Scientist: The target is an RNA-binding protein from Candidatus Woesearchaeota, and the binder is a nanobody. Residues are numbered sequentially along each chain.
Target sequence: MILSSGLVSMAVKLHPTVRIGKSGITQGIISEIDQQLKARQLVKVKLLKSFSADRNKREVLSQLAGRTSSEIVKLNGGVAVFYRDKPKA
Starting nanobody, the first reference: QVQLQESGGGLVQAGGSLRLSCAAAGRTSSIYSYGWFRQAPGKEREFVGTMFLESGSTYYADSVKGRFIISRDNAKNTVYLQMNSLKPEDTAVYYCAALLKLRTGAGYRWYWGQGTQVTVSS

Folding the sequences together gives this model.
């Protein structure tokens, strides 16, 4: 499958609008990501060191994509851009 | 490309147990994670749990933690969802999903099975 070059380009330009710190992944964080995906289809999430220092960042961010019914357009270190289009059954 | 086939769904009484299976075929060597999700009528698809193959780590939604267990049989490319202490609110179509790394770029995508119905009667 080929990623849209437009989506990747937009992902590079985004600033993080959700940061996950020492409180971790809360239901509030999940709801905020969901709301941004509904509104803008894209959201950049950054894991802060206070949360991520002793965790596998890729696993955390990949799990978060599943939890928000989204795809990851770009994942590097503790930063990922999530995208949501219409889900397939 | 990967194909996922769920099985093991059915009707079960509250308090009972059920084990779902998900057989993977195709590009199974590229699978990074398996997941289970569910969707009740009129609701959005809900996360149930995931297992990451490299680490063996599992993660569960709070609503199923302690009751549902994900396990895997490497030899059969099969992942399972053991569901114990079932409640009527667990009634849903359950989907197996596989997370694959996209070949171009640094992205990941979930691929979905067709789903299997689980109905928990009171």
């Amino acid at each position: 499958m080929i990623l849209s070059s437009g989506l990747v380009s937009m992902a590079v330009k985004l600033h993080p609008t959700v940061r996950i710190g020492k409180s971790g992944i809360t239901q509030g964080i999940i709801s905020e990501i969901d709301q941004q995906l509904k509104a803008r289809q894209l959201v950049k999430v950054k894991l802060l060191k206070s949360f991520s220092a002793d965790r596998n960042k890729r696993e955390v961010l990949s799990q978060l994509a599943g939890r928000t019914s989204s795809e990851i357009v770009k994942l590097n270190g503790g930063v990922a851009v999530f995208y949501r289009d219409k889900p397939k059954a | 490309q990967v194909q996922l086939q769920e099985s093991g769904g059915g009707l079960v009484q509250a308090g009972g147990s059920l084990r779902l299976s998900c057989a993977a075929a195709g590009r199974t060597s590229s699978i990074y994670s398996y997941g289970w999700f569910r969707q009740a009528p009129g609701k959005e698809r809900e996360f149930v749990g995931t297992m990451f193959l490299e680490s063996g780590s599992t993660y569960y939604a709070d609503s199923v933690k302690g009751r549902f267990i994900i396990s895997r049989d490497n030899a059969k490319n099969t992942v399972y969802l053991q569901m114990n202490s079932l409640k009527p609110e667990d009634t849903a179509v359950y989907y197996c999903a596989a997370l694959l790394k996209l070949r171009t770029g640094a992205g990941y995508r979930w691929y979905w099975g067709q789903g299997t119905q689980v109905t928990v009667s009171s």
Both the structures and the effects on binding discussed here are computed predictions, judged at the interface, not measurements.

Scientist: First variant: p.Trp110Phe, in CDR3. In the reference, Trp110 rests against the target's Gly66. Does this change damage predicted binding?

Colleague: It does; predicted binding suffers, and the reference stays as it is. Phe110 lands against the target's Leu7, Met10 and Leu42 instead, in a different modelled pose. Phenylalanine is aromatic too, but smaller, so it probably can't fill tryptophan's place.

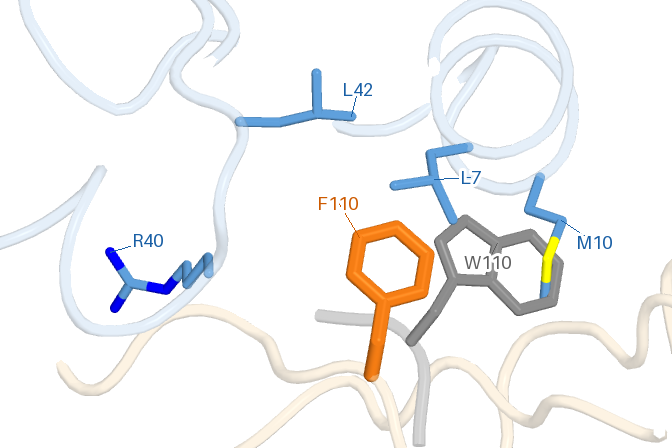
Close-up of p.Trp110Phe, with the old binder laid onto the new pose: old side chain gray, new one orange, and target residues Leu7, Met10, Arg40 and Leu42 blue. In every panel, a dashed line is a polar contact in that particular model; some don't hold up in repeat predictions, and the text doesn't count them.

Scientist: Same position, same reference, but p.Trp110Gln. Trp110 again starts out against the target's Gly66. What outcome for binding would you anticipate?

Colleague: A decline, by the predictions, so the reference is unchanged. Gln110 only grazes Gly66. Elsewhere, binder Leu99 gains contact with the target's Ser62, while Tyr59 loses its hydrogen bond to Glu59 and Ala106 its contact with Lys74. Glutamine is smaller and polar, with no aromatic ring, which likely makes it a poor stand-in.

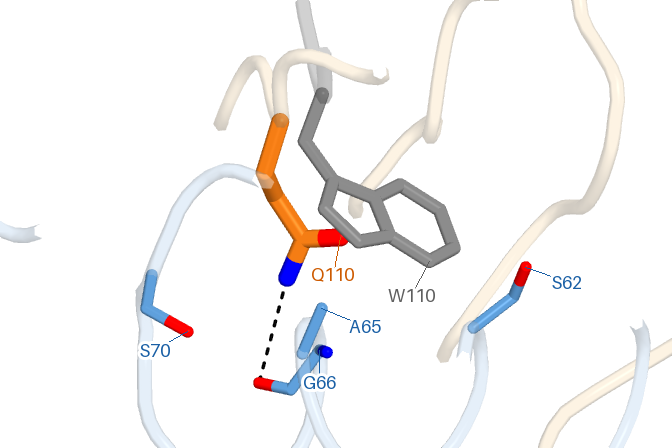
Close-up of p.Trp110Gln with target residues Ser62, Ala65, Gly66 and Ser70.

Scientist: Now CDR2, with p.Ser55Gln. Ser55 hydrogen-bonds to the target's Glu59. Up, down, or flat: predicted binding after this change?

Colleague: Flat, so the reference stays. Gln55 finds no lasting contact of its own. Binder Phe52 loses Ser62 and Tyr59 loses its hydrogen bond to Glu59, but Trp110 now meets Ser62 and Trp112 meets Gly66. The gains may offset the losses.

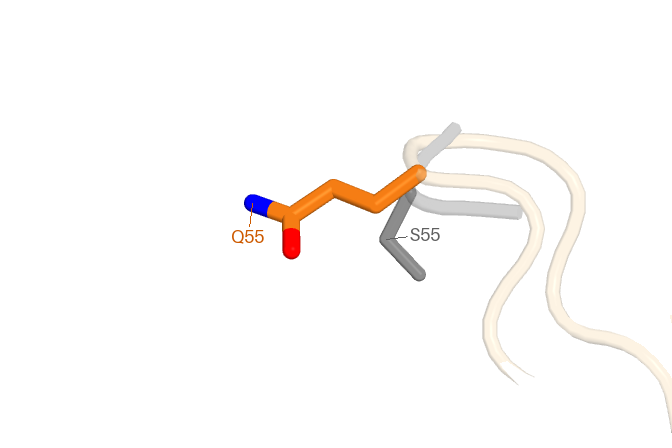
Close-up of p.Ser55Gln, with the old binder laid onto the new pose; no target residue is close enough to be drawn.

Scientist: What about p.Ser55Met? It puts a greasy side chain where Ser55 makes that hydrogen bond to the target's Glu59. Does it damage predicted binding?

Colleague: It doesn't; predicted binding is stable, and the reference is kept. Met55 has no steady partner on the target either. The shifts resemble those with glutamine: Trp110 reaches Ser62, Trp112 reaches Gly66, and Tyr59 loses its hydrogen bond to Glu59. Phe52 trades Ser62 for Arg58. With a polar and a nonpolar replacement both neutral, the serine's hydrogen bond seems dispensable.

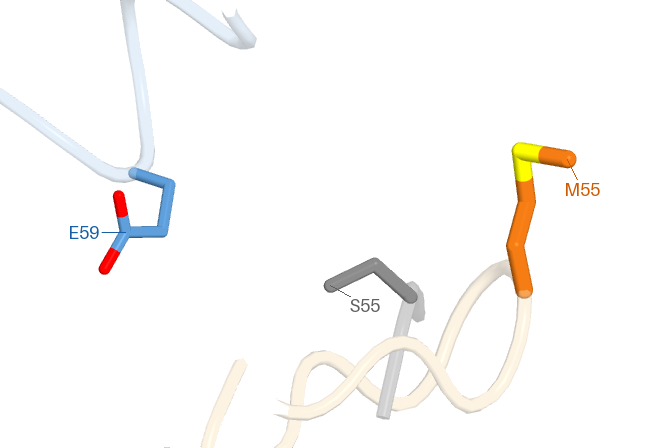
Close-up of p.Ser55Met with target residue Glu59.

Scientist: Back to CDR3 for p.Tyr108Asn. Tyr108 is busy: it hydrogen-bonds to the target's Arg58, lies against Arg58, Ile72 and Leu75, and pairs backbone to backbone with Ile72. What outcome for binding would you anticipate?

Colleague: A steep decline in the predictions; the reference stands. The model doesn't settle on a trustworthy pose, so the new contacts can't be read. Asparagine is small and polar and has no ring, so it probably can't cover Ile72 and Leu75.

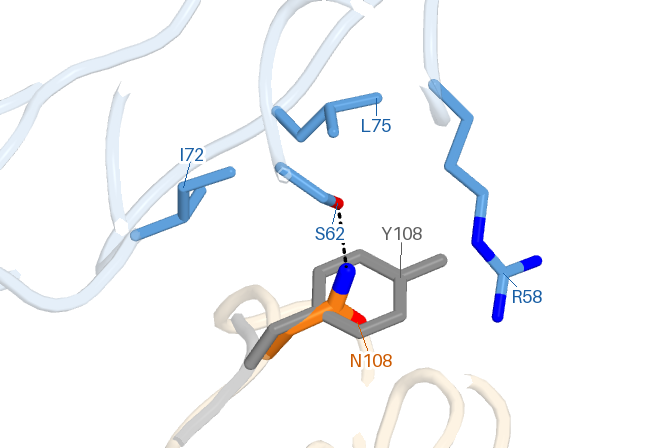
Close-up of p.Tyr108Asn with target residues Arg58, Ser62, Ile72 and Leu75.

Scientist: Position 110 again, with p.Trp110Met replacing the tryptophan that sits against the target's Gly66. Up, down, or flat: predicted binding after the change?

Colleague: Down, and by a lot, so the reference doesn't move. No reliable pose emerges, which leaves nothing firm to say about Met110's contacts. Methionine is nonpolar, but it lacks the broad aromatic surface of tryptophan. That may be what is missed.

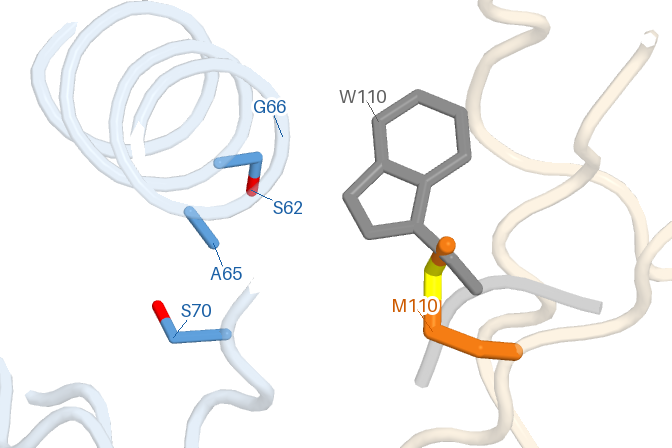
Close-up of p.Trp110Met, laid onto the earlier design's pose, with target residues Ser62, Ala65, Gly66 and Ser70.

Scientist: Suppose the ring at 108 is kept, as p.Tyr108His. Tyr108 has its hydrogen bond to the target's Arg58, its contacts with Arg58, Ile72 and Leu75, and its backbone pairing with Ile72. Does the change damage predicted binding?

Colleague: It does; predicted binding suffers, though less severely than with asparagine. The reference remains. His108 keeps the hydrogen bond, the contact with Arg58 and the backbone pairing, but its side chain no longer covers Ile72 or Leu75. Also, binder Lys101 comes near Arg58, positive beside positive, and Ala106 leaves Lys74. Histidine's smaller, more polar ring likely suits the greasy patch less well.

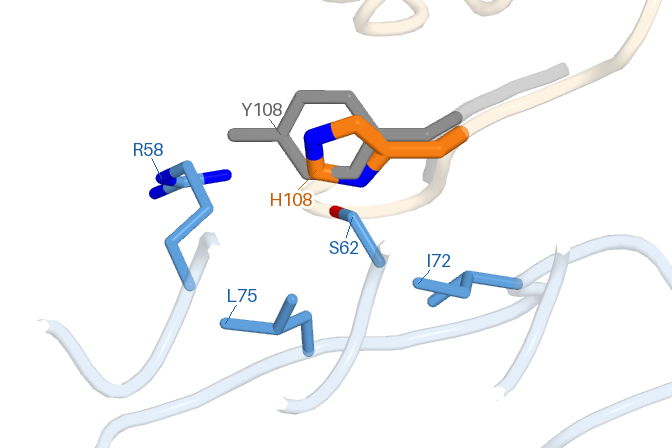
Close-up of p.Tyr108His with target residues Arg58, Ser62, Ile72 and Leu75.

Scientist: In CDR2, p.Tyr59Ile. Tyr59 hydrogen-bonds to the target's Glu59 and lies against Gln63. What outcome for binding would you anticipate?

Colleague: A decline is predicted, and the reference is retained. Ile59 still touches Gln63, but its side chain can't hydrogen-bond to Glu59. Binder Tyr108 also loses its contact with Arg58. The contacts don't show which loss matters more.

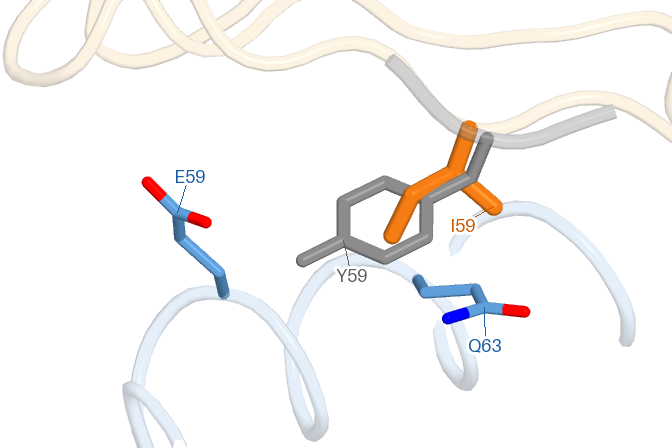
Close-up of p.Tyr59Ile with target residues Glu59 and Gln63.

Scientist: Next to it, p.Ser57Asp. Ser57 makes only marginal contact with the target's Glu59. Up, down, or flat: predicted binding after this one?

Colleague: Down, so the reference stays put. Asp57 sits close to Glu59, and both are negatively charged. Repulsion between them is the likely reason.

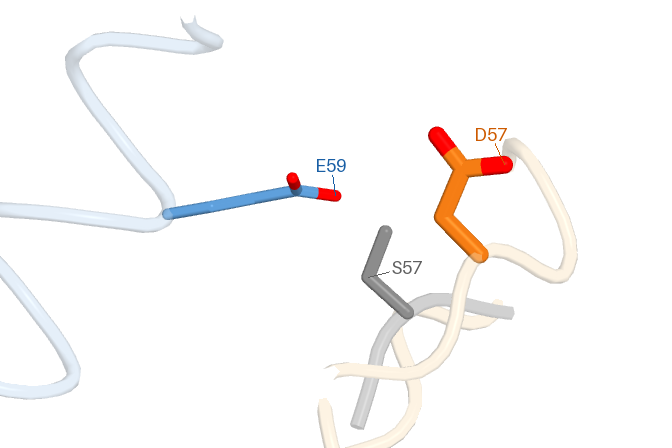
Close-up of p.Ser57Asp with target residue Glu59.

Scientist: Then an acid at 108: p.Tyr108Asp, giving up the tyrosine that bonds to the target's Arg58 and covers Ile72 and Leu75. Arg58 is positive, so does this damage predicted binding?

Colleague: It does; predicted binding suffers badly, and the reference is untouched. There is no dependable pose to read contacts from. An opposite charge near Arg58 sounds attractive, but a small charged side chain probably can't replace tyrosine's cover over Ile72 and Leu75.

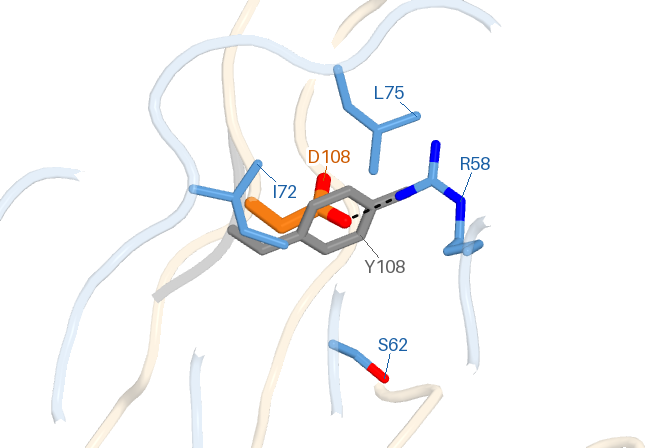
Close-up of p.Tyr108Asp with target residues Arg58, Ser62, Ile72 and Leu75.

Scientist: One residue earlier in CDR3, p.Gly107Met. Gly107 has no side chain and only skims the target's Ile72, Val73 and Lys74. What outcome for binding would you anticipate?

Colleague: An improvement in the predictions, so p.Gly107Met is carried forward into the new reference. Met107 settles against Leu3 and Val73. The backbones of binder Tyr60 and Trp110 gain hydrogen bonds to Arg67 and Glu71. There are costs: Tyr59 loses its hydrogen bond to Glu59, Leu102 its hold on Leu3, Ala106 its contact with Lys74, and Lys101 sits near the like-charged Arg58. Greasy contact where glycine offers none is the likely benefit.

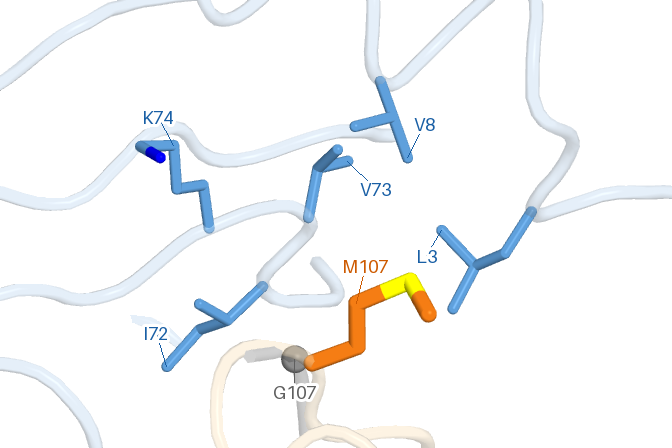
Close-up of p.Gly107Met with target residues Leu3, Val8, Ile72, Val73 and Lys74.

Scientist: On that new reference, p.Leu99Phe, also in CDR3. Leu99 has just a glancing contact with the target's Ser62. Up, down, or flat: predicted binding now?

Colleague: Up. The reference now carries both p.Gly107Met and p.Leu99Phe. Phe99 reaches Ser62, Ala65 and Ile72, and Tyr59 regains its hydrogen bond to Glu59. The larger aromatic side chain probably helps by covering more of the surface.

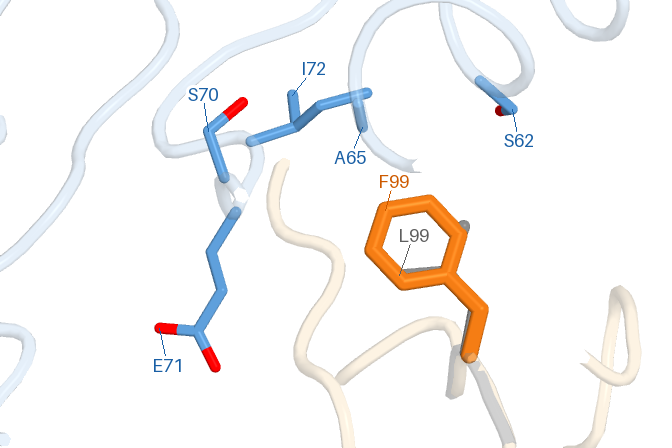
Close-up of p.Leu99Phe with target residues Ser62, Ala65, Ser70, Glu71 and Ile72.

Scientist: With Tyr59 again bonded to the target's Glu59 and resting on Gln63, consider p.Tyr59Pro. Does it damage predicted binding?

Colleague: It doesn't; predicted binding is stable, and the reference stays with tyrosine. Pro59 keeps the contact with Gln63 and loses the hydrogen bond to Glu59. That bond therefore looks unessential here, so its loss alone may not explain the isoleucine result, although that variant was judged against an earlier reference.

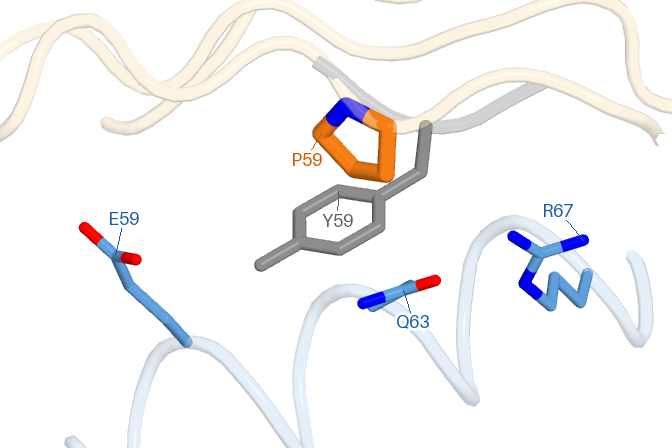
Close-up of p.Tyr59Pro with target residues Glu59, Gln63 and Arg67.

Scientist: Also in CDR2, p.Phe52Ile. Phe52 spans the target's Glu59, Ser62 and Gln63. What outcome for binding would you anticipate?

Colleague: A decline, as predicted, with the reference kept. Ile52 holds Glu59 and Ser62 but lets go of Gln63. Tyr32 loses Ser62 and Tyr108 loses Arg58, while Phe37 gains Ser69 and Glu54 gains a hydrogen bond to Asn56. Isoleucine is smaller and has no ring, so it likely covers less of the helix.

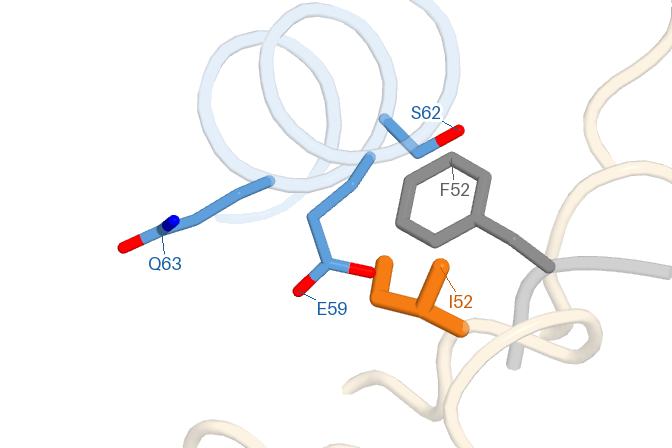
Close-up of p.Phe52Ile with target residues Glu59, Ser62 and Gln63.

Scientist: In CDR1, p.Tyr32Lys. Tyr32 lies against the target's Arg58 and Ser62, and its side chain hydrogen-bonds to the backbone of Glu59. Up, down, or flat: predicted binding after the swap?

Colleague: Down, sharply, and the reference holds. Lys32 ends up near Arg58, one positive charge facing another. Phe52 loses Ser62 and Gln63, and Tyr59 loses its hydrogen bond to Glu59. Charge repulsion, along with the missing aromatic ring, is a plausible cause.

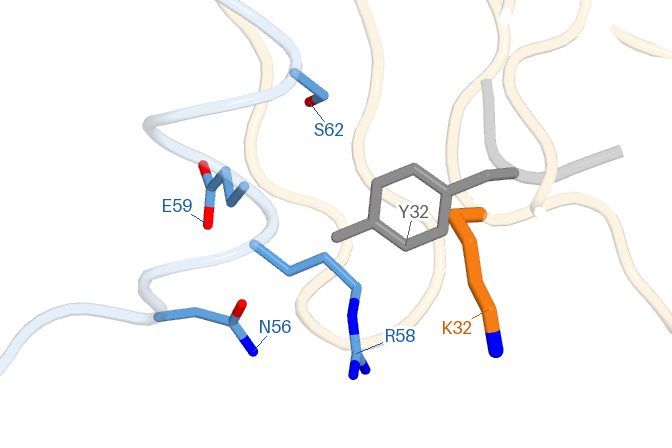
Close-up of p.Tyr32Lys with target residues Asn56, Arg58, Glu59 and Ser62.

Scientist: Then p.Trp110Asn. In this reference Trp110 does more: it sits against the target's Gly66, its side chain hydrogen-bonds to the backbone of Ser70, and its own backbone bonds to Glu71. Does the change damage predicted binding?

Colleague: It does; predicted binding suffers heavily, so tryptophan stays in the reference. The pose is too uncertain to say what Asn110 touches. A small polar side chain likely can't supply tryptophan's large aromatic surface.

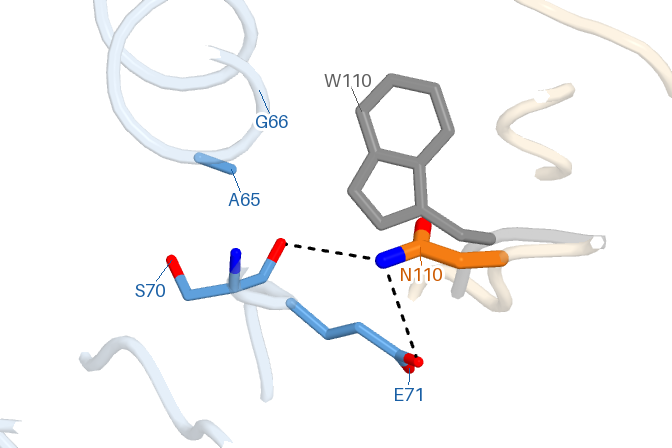
Close-up of p.Trp110Asn with target residues Ala65, Gly66, Ser70 and Glu71.

Scientist: And p.Leu102Trp, in CDR3, where Leu102 lightly brushes the target's Leu3? What outcome for binding would you anticipate?

Colleague: A decline, according to the predictions, and the reference is unchanged. Trp102 makes no stable contact with the target. Since leucine contributes so little there, the contacts don't really explain the drop.

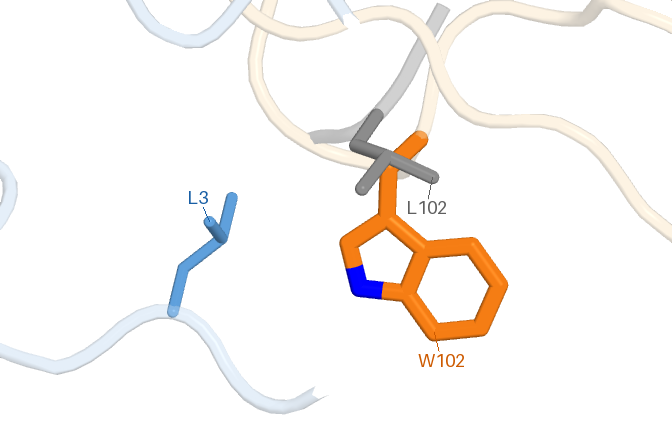
Close-up of p.Leu102Trp with target residue Leu3.

Scientist: So which design is the overall best?

Colleague: The reference with p.Gly107Met and p.Leu99Phe. Its predicted binding is far better than the starting design's, though the modelled interface is only moderately confident.
Final nanobody: QVQLQESGGGLVQAGGSLRLSCAAAGRTSSIYSYGWFRQAPGKEREFVGTMFLESGSTYYADSVKGRFIISRDNAKNTVYLQMNSLKPEDTAVYYCAAFLKLRTGAMYRWYWGQGTQVTVSS

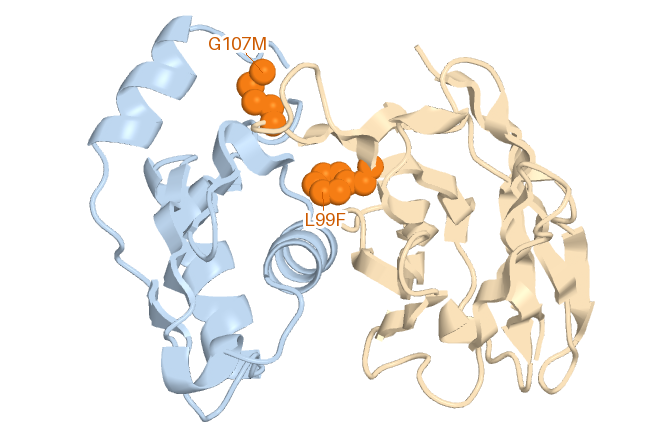
The whole final complex, target pale blue and binder pale orange, with the side chains that differ from the start as orange spheres.

Scientist: What does this target want from a binder?

Colleague: The predictions favor broad, mostly aromatic cover over the helix residues around Arg58 to Arg67 and the strand from Glu71 to Leu75. Trp110 and Tyr108 look most demanding. Phenylalanine, glutamine, methionine and asparagine all fall short at 110; asparagine, aspartate and histidine do at 108, where the side chain should cover Ile72 and Leu75 as well as meet Arg58. Tyrosine at 32 and phenylalanine at 52 are also favored over the single replacement tried at each.

Scientist: And the improved positions?

Colleague: Bulk helps where the starting side chain does little: methionine at 107, near Leu3 and Val73, and phenylalanine at 99, near Ser62, Ala65 and Ile72. Bulk isn't a general rule, though, since tryptophan at 102 is predicted to hurt.

Scientist: Where is there freedom, and what should be avoided?

Colleague: Position 55 tolerates glutamine or methionine, and 59 accepts proline but not isoleucine, each in the reference where it was tried. The predictions disfavor a positive charge at 32, facing Arg58, and a negative one at 57, facing Glu59. Arg109 forms a salt bridge with the target's Glu71, which makes chemical sense, but no variant tests it.